Mutations in an antibody Fv modelled against an RlpA-like barrel protein

The target is an RlpA-like double-psi beta-barrel domain-containing protein from Dothideomycetes fungi, and the sequence used may be a single domain of it. The modelled site consists mostly of loops, with a short helical stretch and a few strand residues. All structures and outcomes described here are computed, not measured.

Target sequence: MAASGTEYSGDLTWYDVGLGACGLTSVDGDHIVAISHVIFDAYSTGNPNTNPLCGKYVTITGKDGQAYQAKVVDRCVGCAEADLDLSHEFFNSVTSNGDGRVAGMSWTWN

Starting antibody Fv: VH: EVQLQQSGAELVKPGASVKLSCTASGFSITDYEIHWVKQRPEKGLEWIGRIIPLDGDTKYDPKFQDKATITADTSSNTAYLQLSSLTSEDTAVYYCAGERHNARTYWGQGTTLTVSS VL: DIQMTQSPASLSASVGETVTITCRASGNINKYLAWYQQKQGKSPQLLVYNANRLADGVPSRFSGSGSGTQYSLKINSLQPEDFGSYYCQHNTYTQWTFGGGTKLEIK

Folding the sequences together gives this model.
Amino acid sequence: MAASGTEYSGDLTWYDVGLGACGLTSVDGDHIVAISHVIFDAYSTGNPNTNPLCGKYVTITGKDGQAYQAKVVDRCVGCAEADLDLSHEFFNSVTSNGDGRVAGMSWTWN
Amino acid sequence: EVQLQQSGAELVKPGASVKLSCTASGFSITDYEIHWVKQRPEKGLEWIGRIIPLDGDTKYDPKFQDKATITADTSSNTAYLQLSSLTSEDTAVYYCAGERHNARTYWGQGTTLTVSS
Amino acid sequence: DIQMTQSPASLSASVGETVTITCRASGNINKYLAWYQQKQGKSPQLLVYNANRLADGVPSRFSGSGSGTQYSLKINSLQPEDFGSYYCQHNTYTQWTFGGGTKLEIK
């Protein structure tokens, strides 16, 4: 399992959410995240629904300095290792209405 | 408008190699997985493998692991399928397809490869 | 690795009939299943994704259902343009598996 307390820095983006790799269906505005395939696939069980990272939480430091919680529900193939892909409305909240891709965002595993 | 445009038909001799291309327009291939699919009438659709163009990660069906090499050139927004040591069994239509987040897929028009002595 | 068993391999039906094509997965695929239609000489066209979601522009006479290991594509009130081949596909983010296909012939 990824270690709690390790700090990551990566880009935040958003995507059109739906049925994710973890077997859950999300809607826009949900506090969820798709993590990079680099991290997700390191824990692969052969069935993405049973990946042990599914359902784990991350804490993201928003542009407003506030802490935002997100549940891992999906896998991102367009993400570098430390990048996160969010629902659109949640992305807007976390990034203070950032423009499509916001670099240098800090986050940790819960 | 999202499109995957594949290279033209190929007629090649047994034992040769061929490199087929699949160019995206309307989106960046670095946001997608690019998959390759073979079709012969008697075998239906067969998955060859895929690439994640952002970092070059590949995965192949074991039956194609010694036959196929999938690459991508992100600067030209193009994925490639190279087939080596061609035999008559490689005669088929080859499709590329793009997928993001296990939802919608976009398919190219297919490339006909004929391997004939 | 998941294997997909599609049946029937071929099917003949008249215009106006309702037909059902099935796929069985060797293990629980939790609705990660798509259905494609392919006309001769054309690329596969997505009909249904995530087991029961109709793709944009697909007529409502098509529907998908199922869960776990058992999935079906139903075509109500067959039209002449529905003949062709149909494939189910299990699509994980890391690999794809196709069913063997069903050739639908219109009488």

Numbering runs sequentially along each chain. Antibody residues are marked heavy or light, and other residues belong to the target. Each trial starts from, and is compared with, the best design so far.

In trial 1, incorporating light K31I is predicted to leave affinity about the same. The CDR-L1 lysine only grazes target L19, whereas isoleucine rests against it. Pairing two aliphatic side chains is chemically reasonable but brings no evident gain here, and the lysine stays.

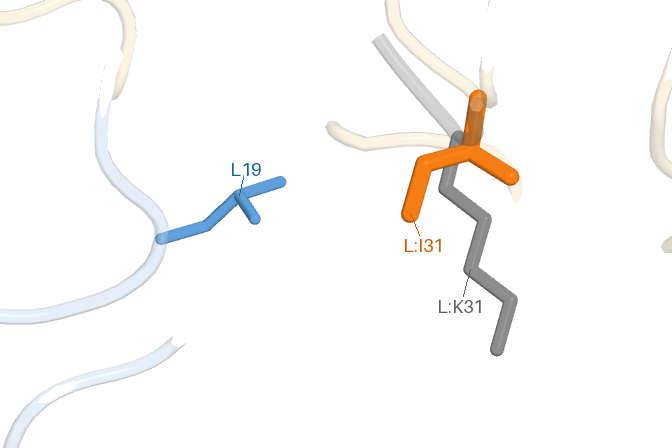
Light K31I beside target L19, with the old side chain gray, the new one orange and target residues blue. Dashes in these pictures mark polar contacts in a single prediction; the description keeps to bonds found in a majority of the models.

For trial 2, heavy R104L with light N30Y, the predicted binding outlook is strongly negative. Light N30 originally lies against target N49 and hydrogen-bonds to it, while heavy R104 in CDR-H3 has no stable contact. The variant cannot be placed reliably on the target. Tyrosine may be too large for the asparagine pairing, but neither mutation can be blamed individually.

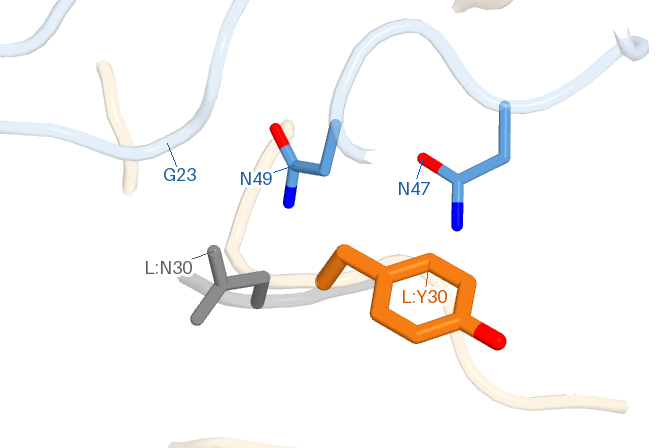
Light N30Y with target G23, N47 and N49.

If heavy E33I is applied in trial 3, predicted binding goes down. This CDR-H1 glutamate forms a salt bridge with target R75 and touches V77, and isoleucine keeps only the V77 contact. New contacts elsewhere, including a salt bridge from heavy D31 to target R101, do not compensate. The acid probably matters because it balances R75, which also has the positive heavy R50 nearby.

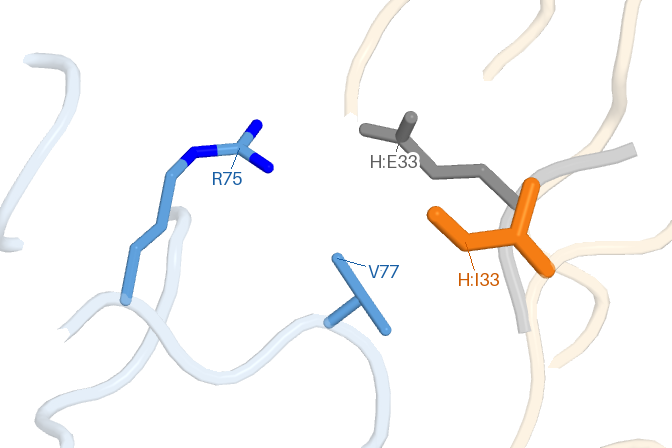
Heavy E33I with target R75 and V77.

Trial 4, heavy L54I/D57I in CDR-H2, underperforms the best design so far in the prediction. Isoleucine at heavy 54 lies against target G78 and C79 just as leucine does, and heavy 57 loses only a marginal contact with H37. These small differences do not explain the decline.

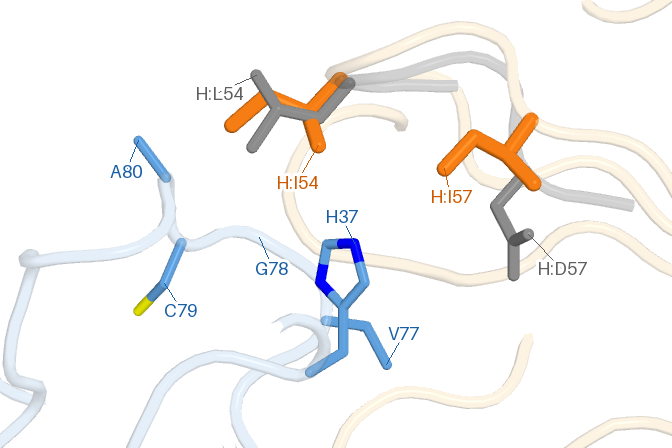
Heavy L54I/D57I with target H37, V77, G78, C79 and A80.

In trial 5, heavy D55S/R100N, predicted affinity is severely compromised. Heavy D55 in CDR-H2 had hydrogen-bonded to target H37, and heavy R100 in CDR-H3 had formed a salt bridge with D85. With both replaced by shorter, neutral residues, no dependable binding pose emerges. Losing either interaction, or both, could be responsible.

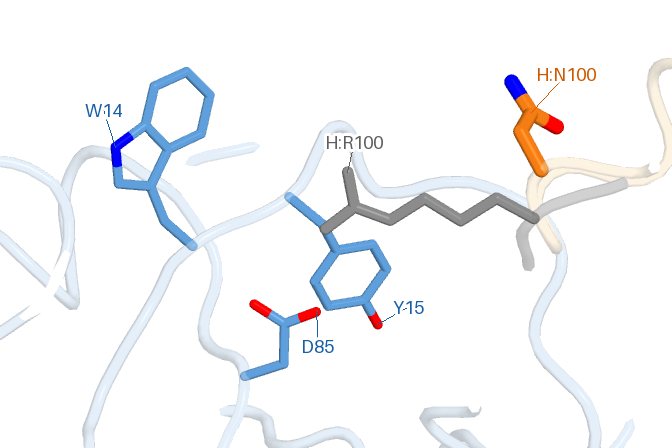
Heavy R100N, overlaid on the earlier design's pose, with target W14, Y15 and D85.

In trial 6, incorporating heavy L54I/H101D is expected to reduce affinity. Heavy H101 in CDR-H3 sits against target Y15 and C76 and hydrogen-bonds to D85 and the R75 backbone. Aspartate holds none of these contacts, plausibly because it lacks the ring and brings negative charge toward D85. Heavy I54 also only skims the stretch around G78 and C79, so the cost cannot be assigned to one mutation.

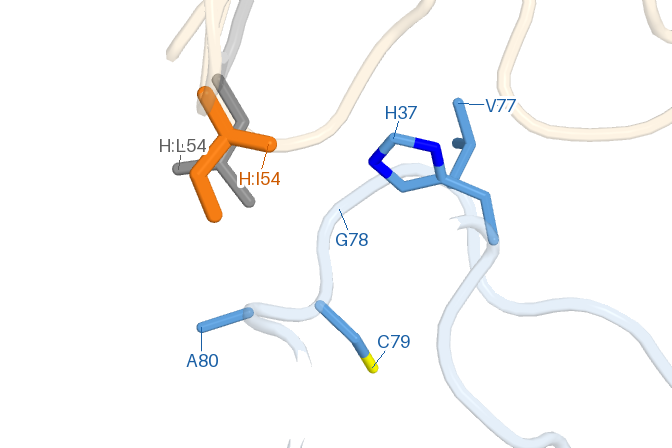
Heavy L54I with target H37, V77, G78, C79 and A80.

For trial 7, heavy D57V, the predicted binding outlook is neutral. The faint contact with target H37 disappears, and elsewhere heavy N102 gains a hydrogen bond to the L19 backbone. The aspartate is retained but appears dispensable. This hints that L54I was the costlier part of trial 4, although neither isoleucine is tested alone.

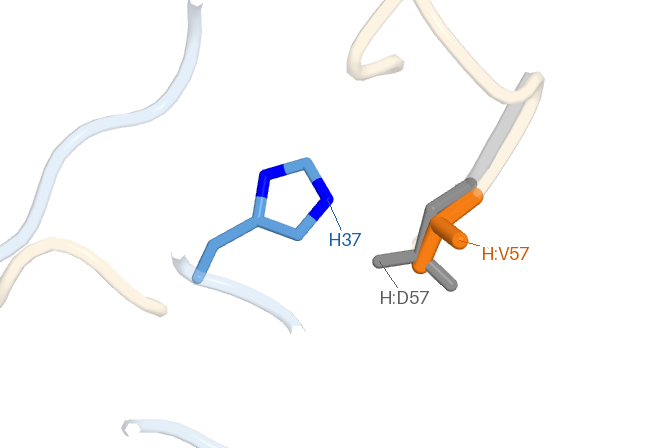
Heavy D57V beside target H37.

If heavy I52N/N102W is applied in trial 8, predicted binding falls sharply. Heavy I52 in CDR-H2 normally nestles against target H37 and V77, while heavy N102 in CDR-H3 just brushes L19. The variant has no trustworthy placement. Asparagine may suit the nonpolar contact poorly, or tryptophan may crowd the interface.

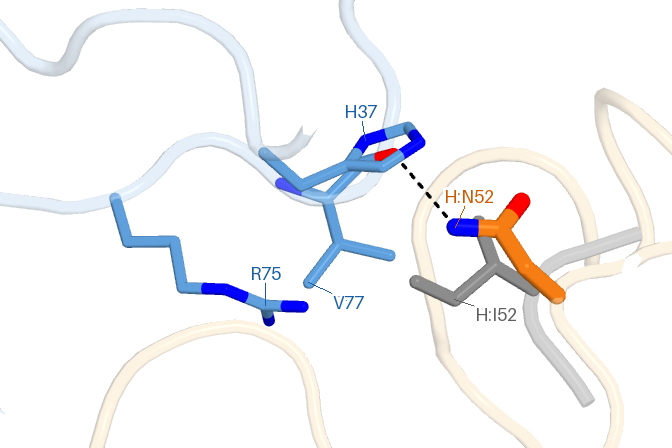
Heavy I52N with target H37, R75 and V77.

Trial 9, heavy N102H with light T94Y, outperforms the best design so far in the prediction. Histidine turns a glancing contact with target L19 into packing and a backbone hydrogen bond. In CDR-L3, threonine had scarcely reached D41 and R75, whereas tyrosine lies against P48, and aromatic rings often pair well with proline. Either larger side chain could be filling unused space, and both are carried forward.

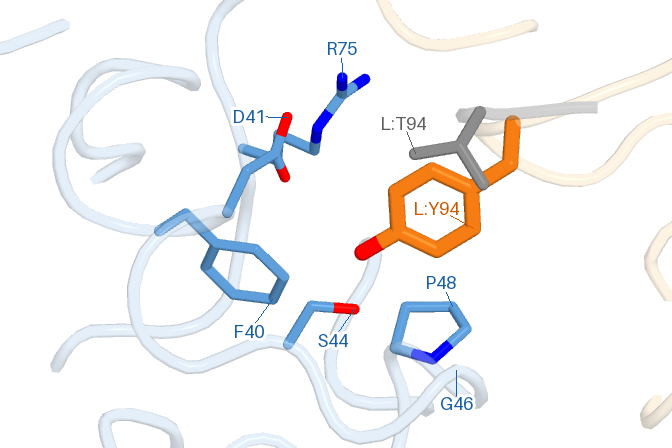
Light T94Y with target F40, D41, S44, G46, P48 and R75.

In trial 10, heavy R104H, predicted affinity is essentially unaltered. In the updated design the arginine forms a salt bridge with target D16, and histidine replaces this with a hydrogen bond. Either polar partner seems adequate, and arginine stays.

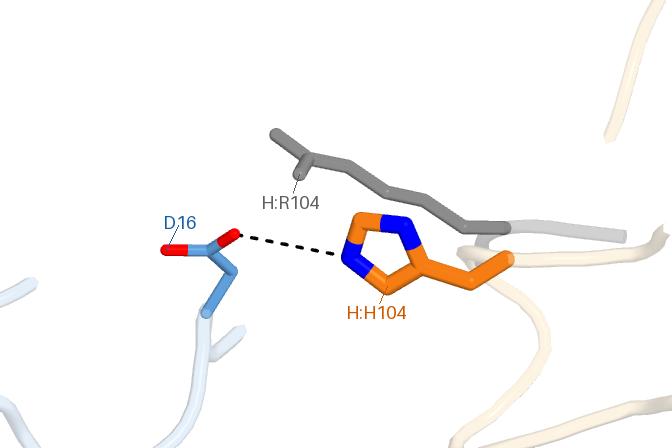
Heavy R104H beside target D16.

In trial 11, incorporating heavy L54R is predicted to boost affinity. Arginine preserves the leucine's contacts with target G78 and C79, extends to A80 and hydrogen-bonds to the G78 backbone. Elsewhere, heavy D31 gains a salt bridge with target R101, and light Y32 loses its packing against G20. The longer reach and hydrogen-bond donors of arginine apparently outweigh its proximity to the like-charged R101. The mutation is kept.

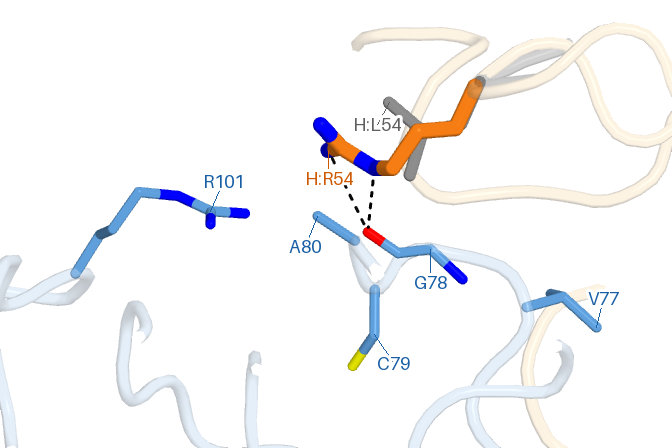
Heavy L54R with target V77, G78, C79, A80 and R101.

For trial 12, light T92L in CDR-L3, the predicted binding outlook is positive. Threonine has no lasting contact, but leucine reaches target P48, probably covering more of its nonpolar ring. Other contacts shift too: heavy H101 gains a hydrogen bond to D74, heavy H102 settles against A21, and light Y93 leaves A21 for G46. Heavy R100 loses a hydrogen bond to the W14 backbone. The leucine joins the best design so far.

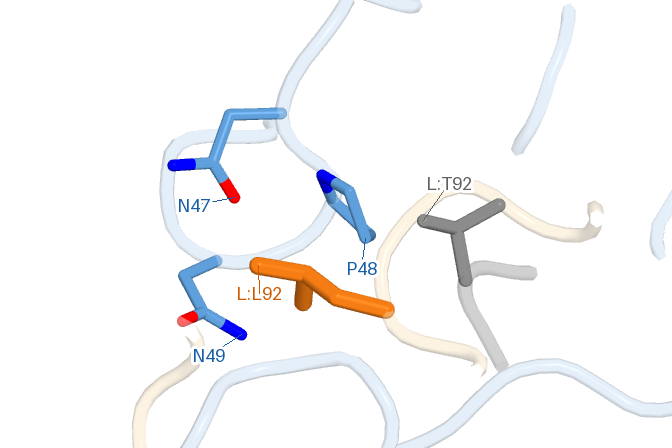
Light T92L with target N47, P48 and N49.

If heavy E33M and light Y93H are applied in trial 13, predicted binding drops steeply. The pair removes the acid facing target R75 and shrinks the CDR-L3 ring lying against G46 and N47, and no reliable complex results. This is consistent with trial 3 in favoring glutamate at heavy 33, but the share due to light Y93H is unknown.

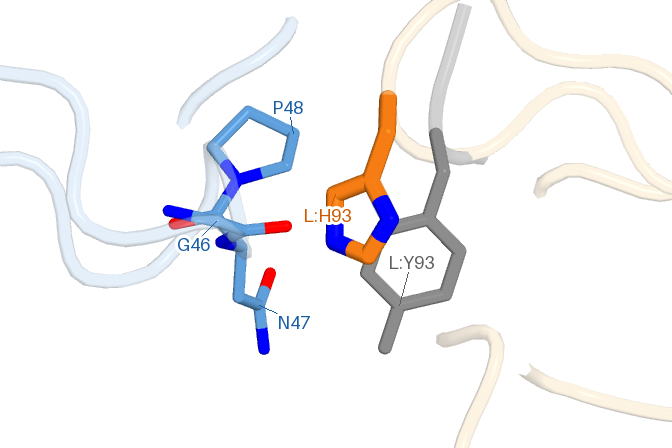
Light Y93H with target G46, N47 and P48.

Trial 14, light Y94T, falls far below the best design so far in the prediction. The tyrosine now lies against both target P48 and R75, and the restored threonine holds neither. Light Y93 also trades G46 and N47 for R75, and heavy H102 loses A21. This single reversion shows that the tyrosine matters in the current design, perhaps by steadying neighboring contacts as well as making its own.

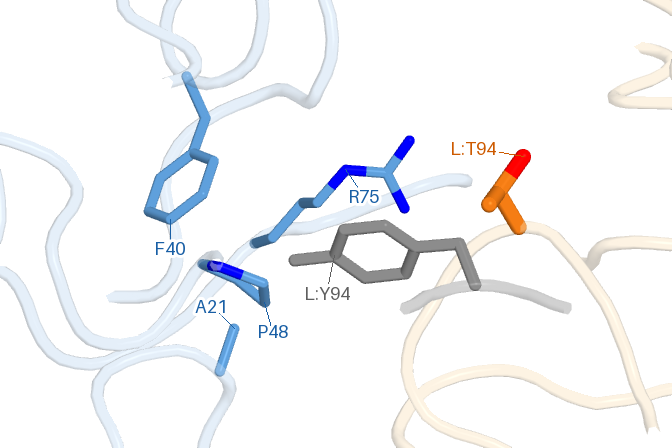
Light Y94T with target A21, F40, P48 and R75.

In trial 15, heavy D55L, predicted affinity is badly compromised. Leucine still touches target H37 but cannot hydrogen-bond to it as aspartate does. Heavy R54 also loses its packing on G78, and heavy H101 its bond to D74. Contact with H37 alone therefore seems insufficient, and this change also suggests that D55S could have contributed to trial 5.

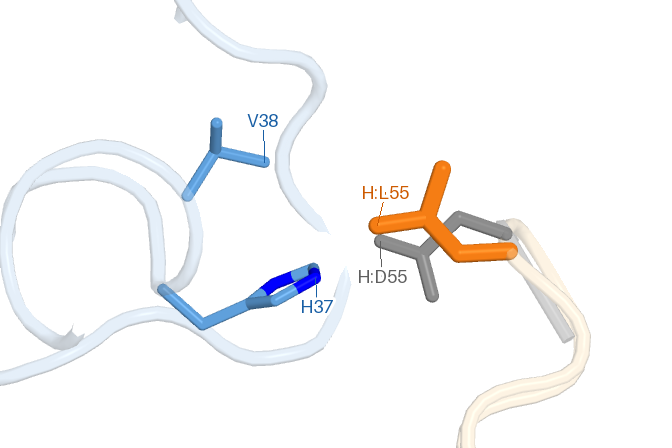
Heavy D55L with target H37 and V38.

In trial 16, incorporating light N30D/Y94H is expected to reduce affinity greatly. Aspartate, lacking the amide donor of asparagine, loses the hydrogen bond to target N49. Histidine stays against R75 and hydrogen-bonds to it and D41, but gives up P48. Heavy I52 loses V77, and heavy H101 its bonds to D74 and the R75 backbone. The new polar contacts apparently cannot offset these losses, though the two mutations are not separated.

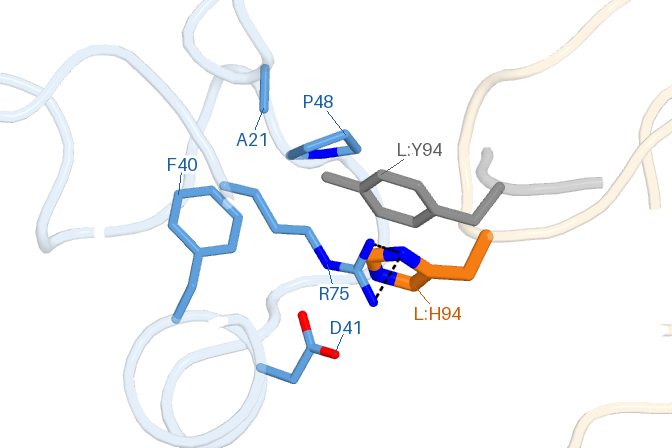
Light Y94H with target A21, F40, D41, P48 and R75.

For trial 17, light Y32L, the predicted binding outlook is strongly negative. This CDR-L1 tyrosine rests on target L19 and hydrogen-bonds to N49 and the backbones of G20 and G23, linking two target loops. With leucine, no convincing pose is found. A purely nonpolar side chain presumably cannot replace the combination of ring and hydroxyl.

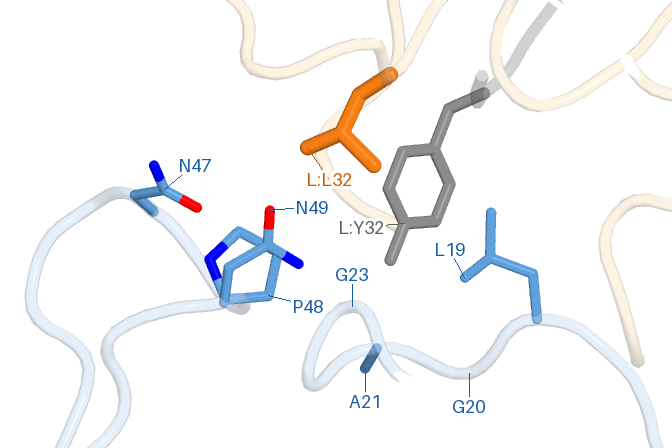
Light Y32L with target L19, G20, A21, G23, N47, P48 and N49.

If heavy H102N and light Y94T are applied in trial 18, predicted binding declines sharply. These undo trial 9: asparagine leaves target A21 and only grazes Y15 and D16, while threonine loses P48 and scarcely meets R75. Heavy I52 and H101 lose contacts as in trial 16. Since light Y94T alone already causes a large decline, the separate value of heavy H102 remains unresolved.

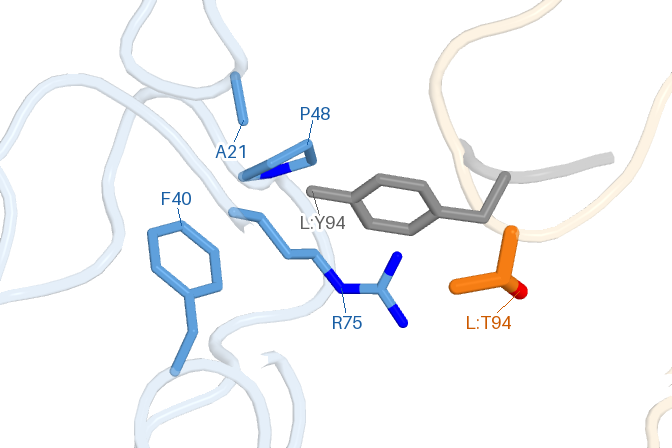
Light Y94T with target A21, F40, P48 and R75.

The best design overall is that of trial 12, which carries heavy L54R/N102H and light T92L/T94Y. It is predicted to bind far better than the starting antibody, and its interface is modelled with confidence.

Final sequence: VH: EVQLQQSGAELVKPGASVKLSCTASGFSITDYEIHWVKQRPEKGLEWIGRIIPRDGDTKYDPKFQDKATITADTSSNTAYLQLSSLTSEDTAVYYCAGERHHARTYWGQGTTLTVSS VL: DIQMTQSPASLSASVGETVTITCRASGNINKYLAWYQQKQGKSPQLLVYNANRLADGVPSRFSGSGSGTQYSLKINSLQPEDFGSYYCQHNLYYQWTFGGGTKLEIK

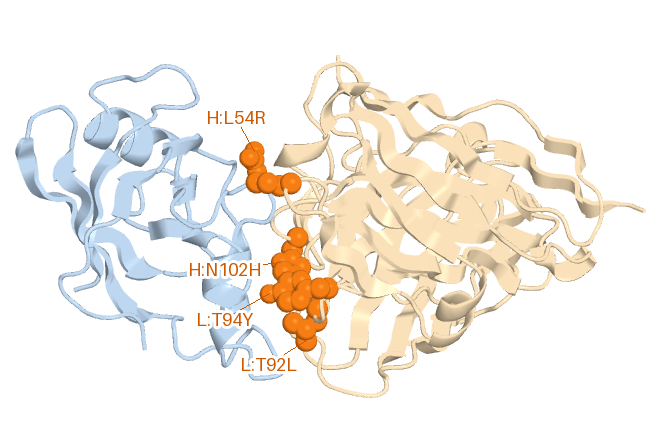
The whole final complex, with the target pale blue, the antibody pale orange and side chains that differ from the start as orange spheres.

Against this target, the predictions favor covering P48 with a leucine at light 92 and a tyrosine at light 94, the latter also reaching R75. They favor a tyrosine at light 32 to link the L19–G23 loop with N49. On the heavy chain, they favor glutamate at 33 opposite R75, aspartate at 55 to hydrogen-bond with H37, and arginine at 54 to reach along G78–A80 and bond to its backbone.

Heavy I52, H101 and H102 and light N30 and Y93 also line the interface and are reasonable to retain, although they are changed only in pairs with other mutations. Heavy 57, heavy 104 and light 31 tolerate the single replacements tried, without gain. The predictions disfavor exchanging the polar groups at heavy 33, heavy 55 or light 32 for nonpolar ones, and shrinking light 94 so that it no longer covers P48.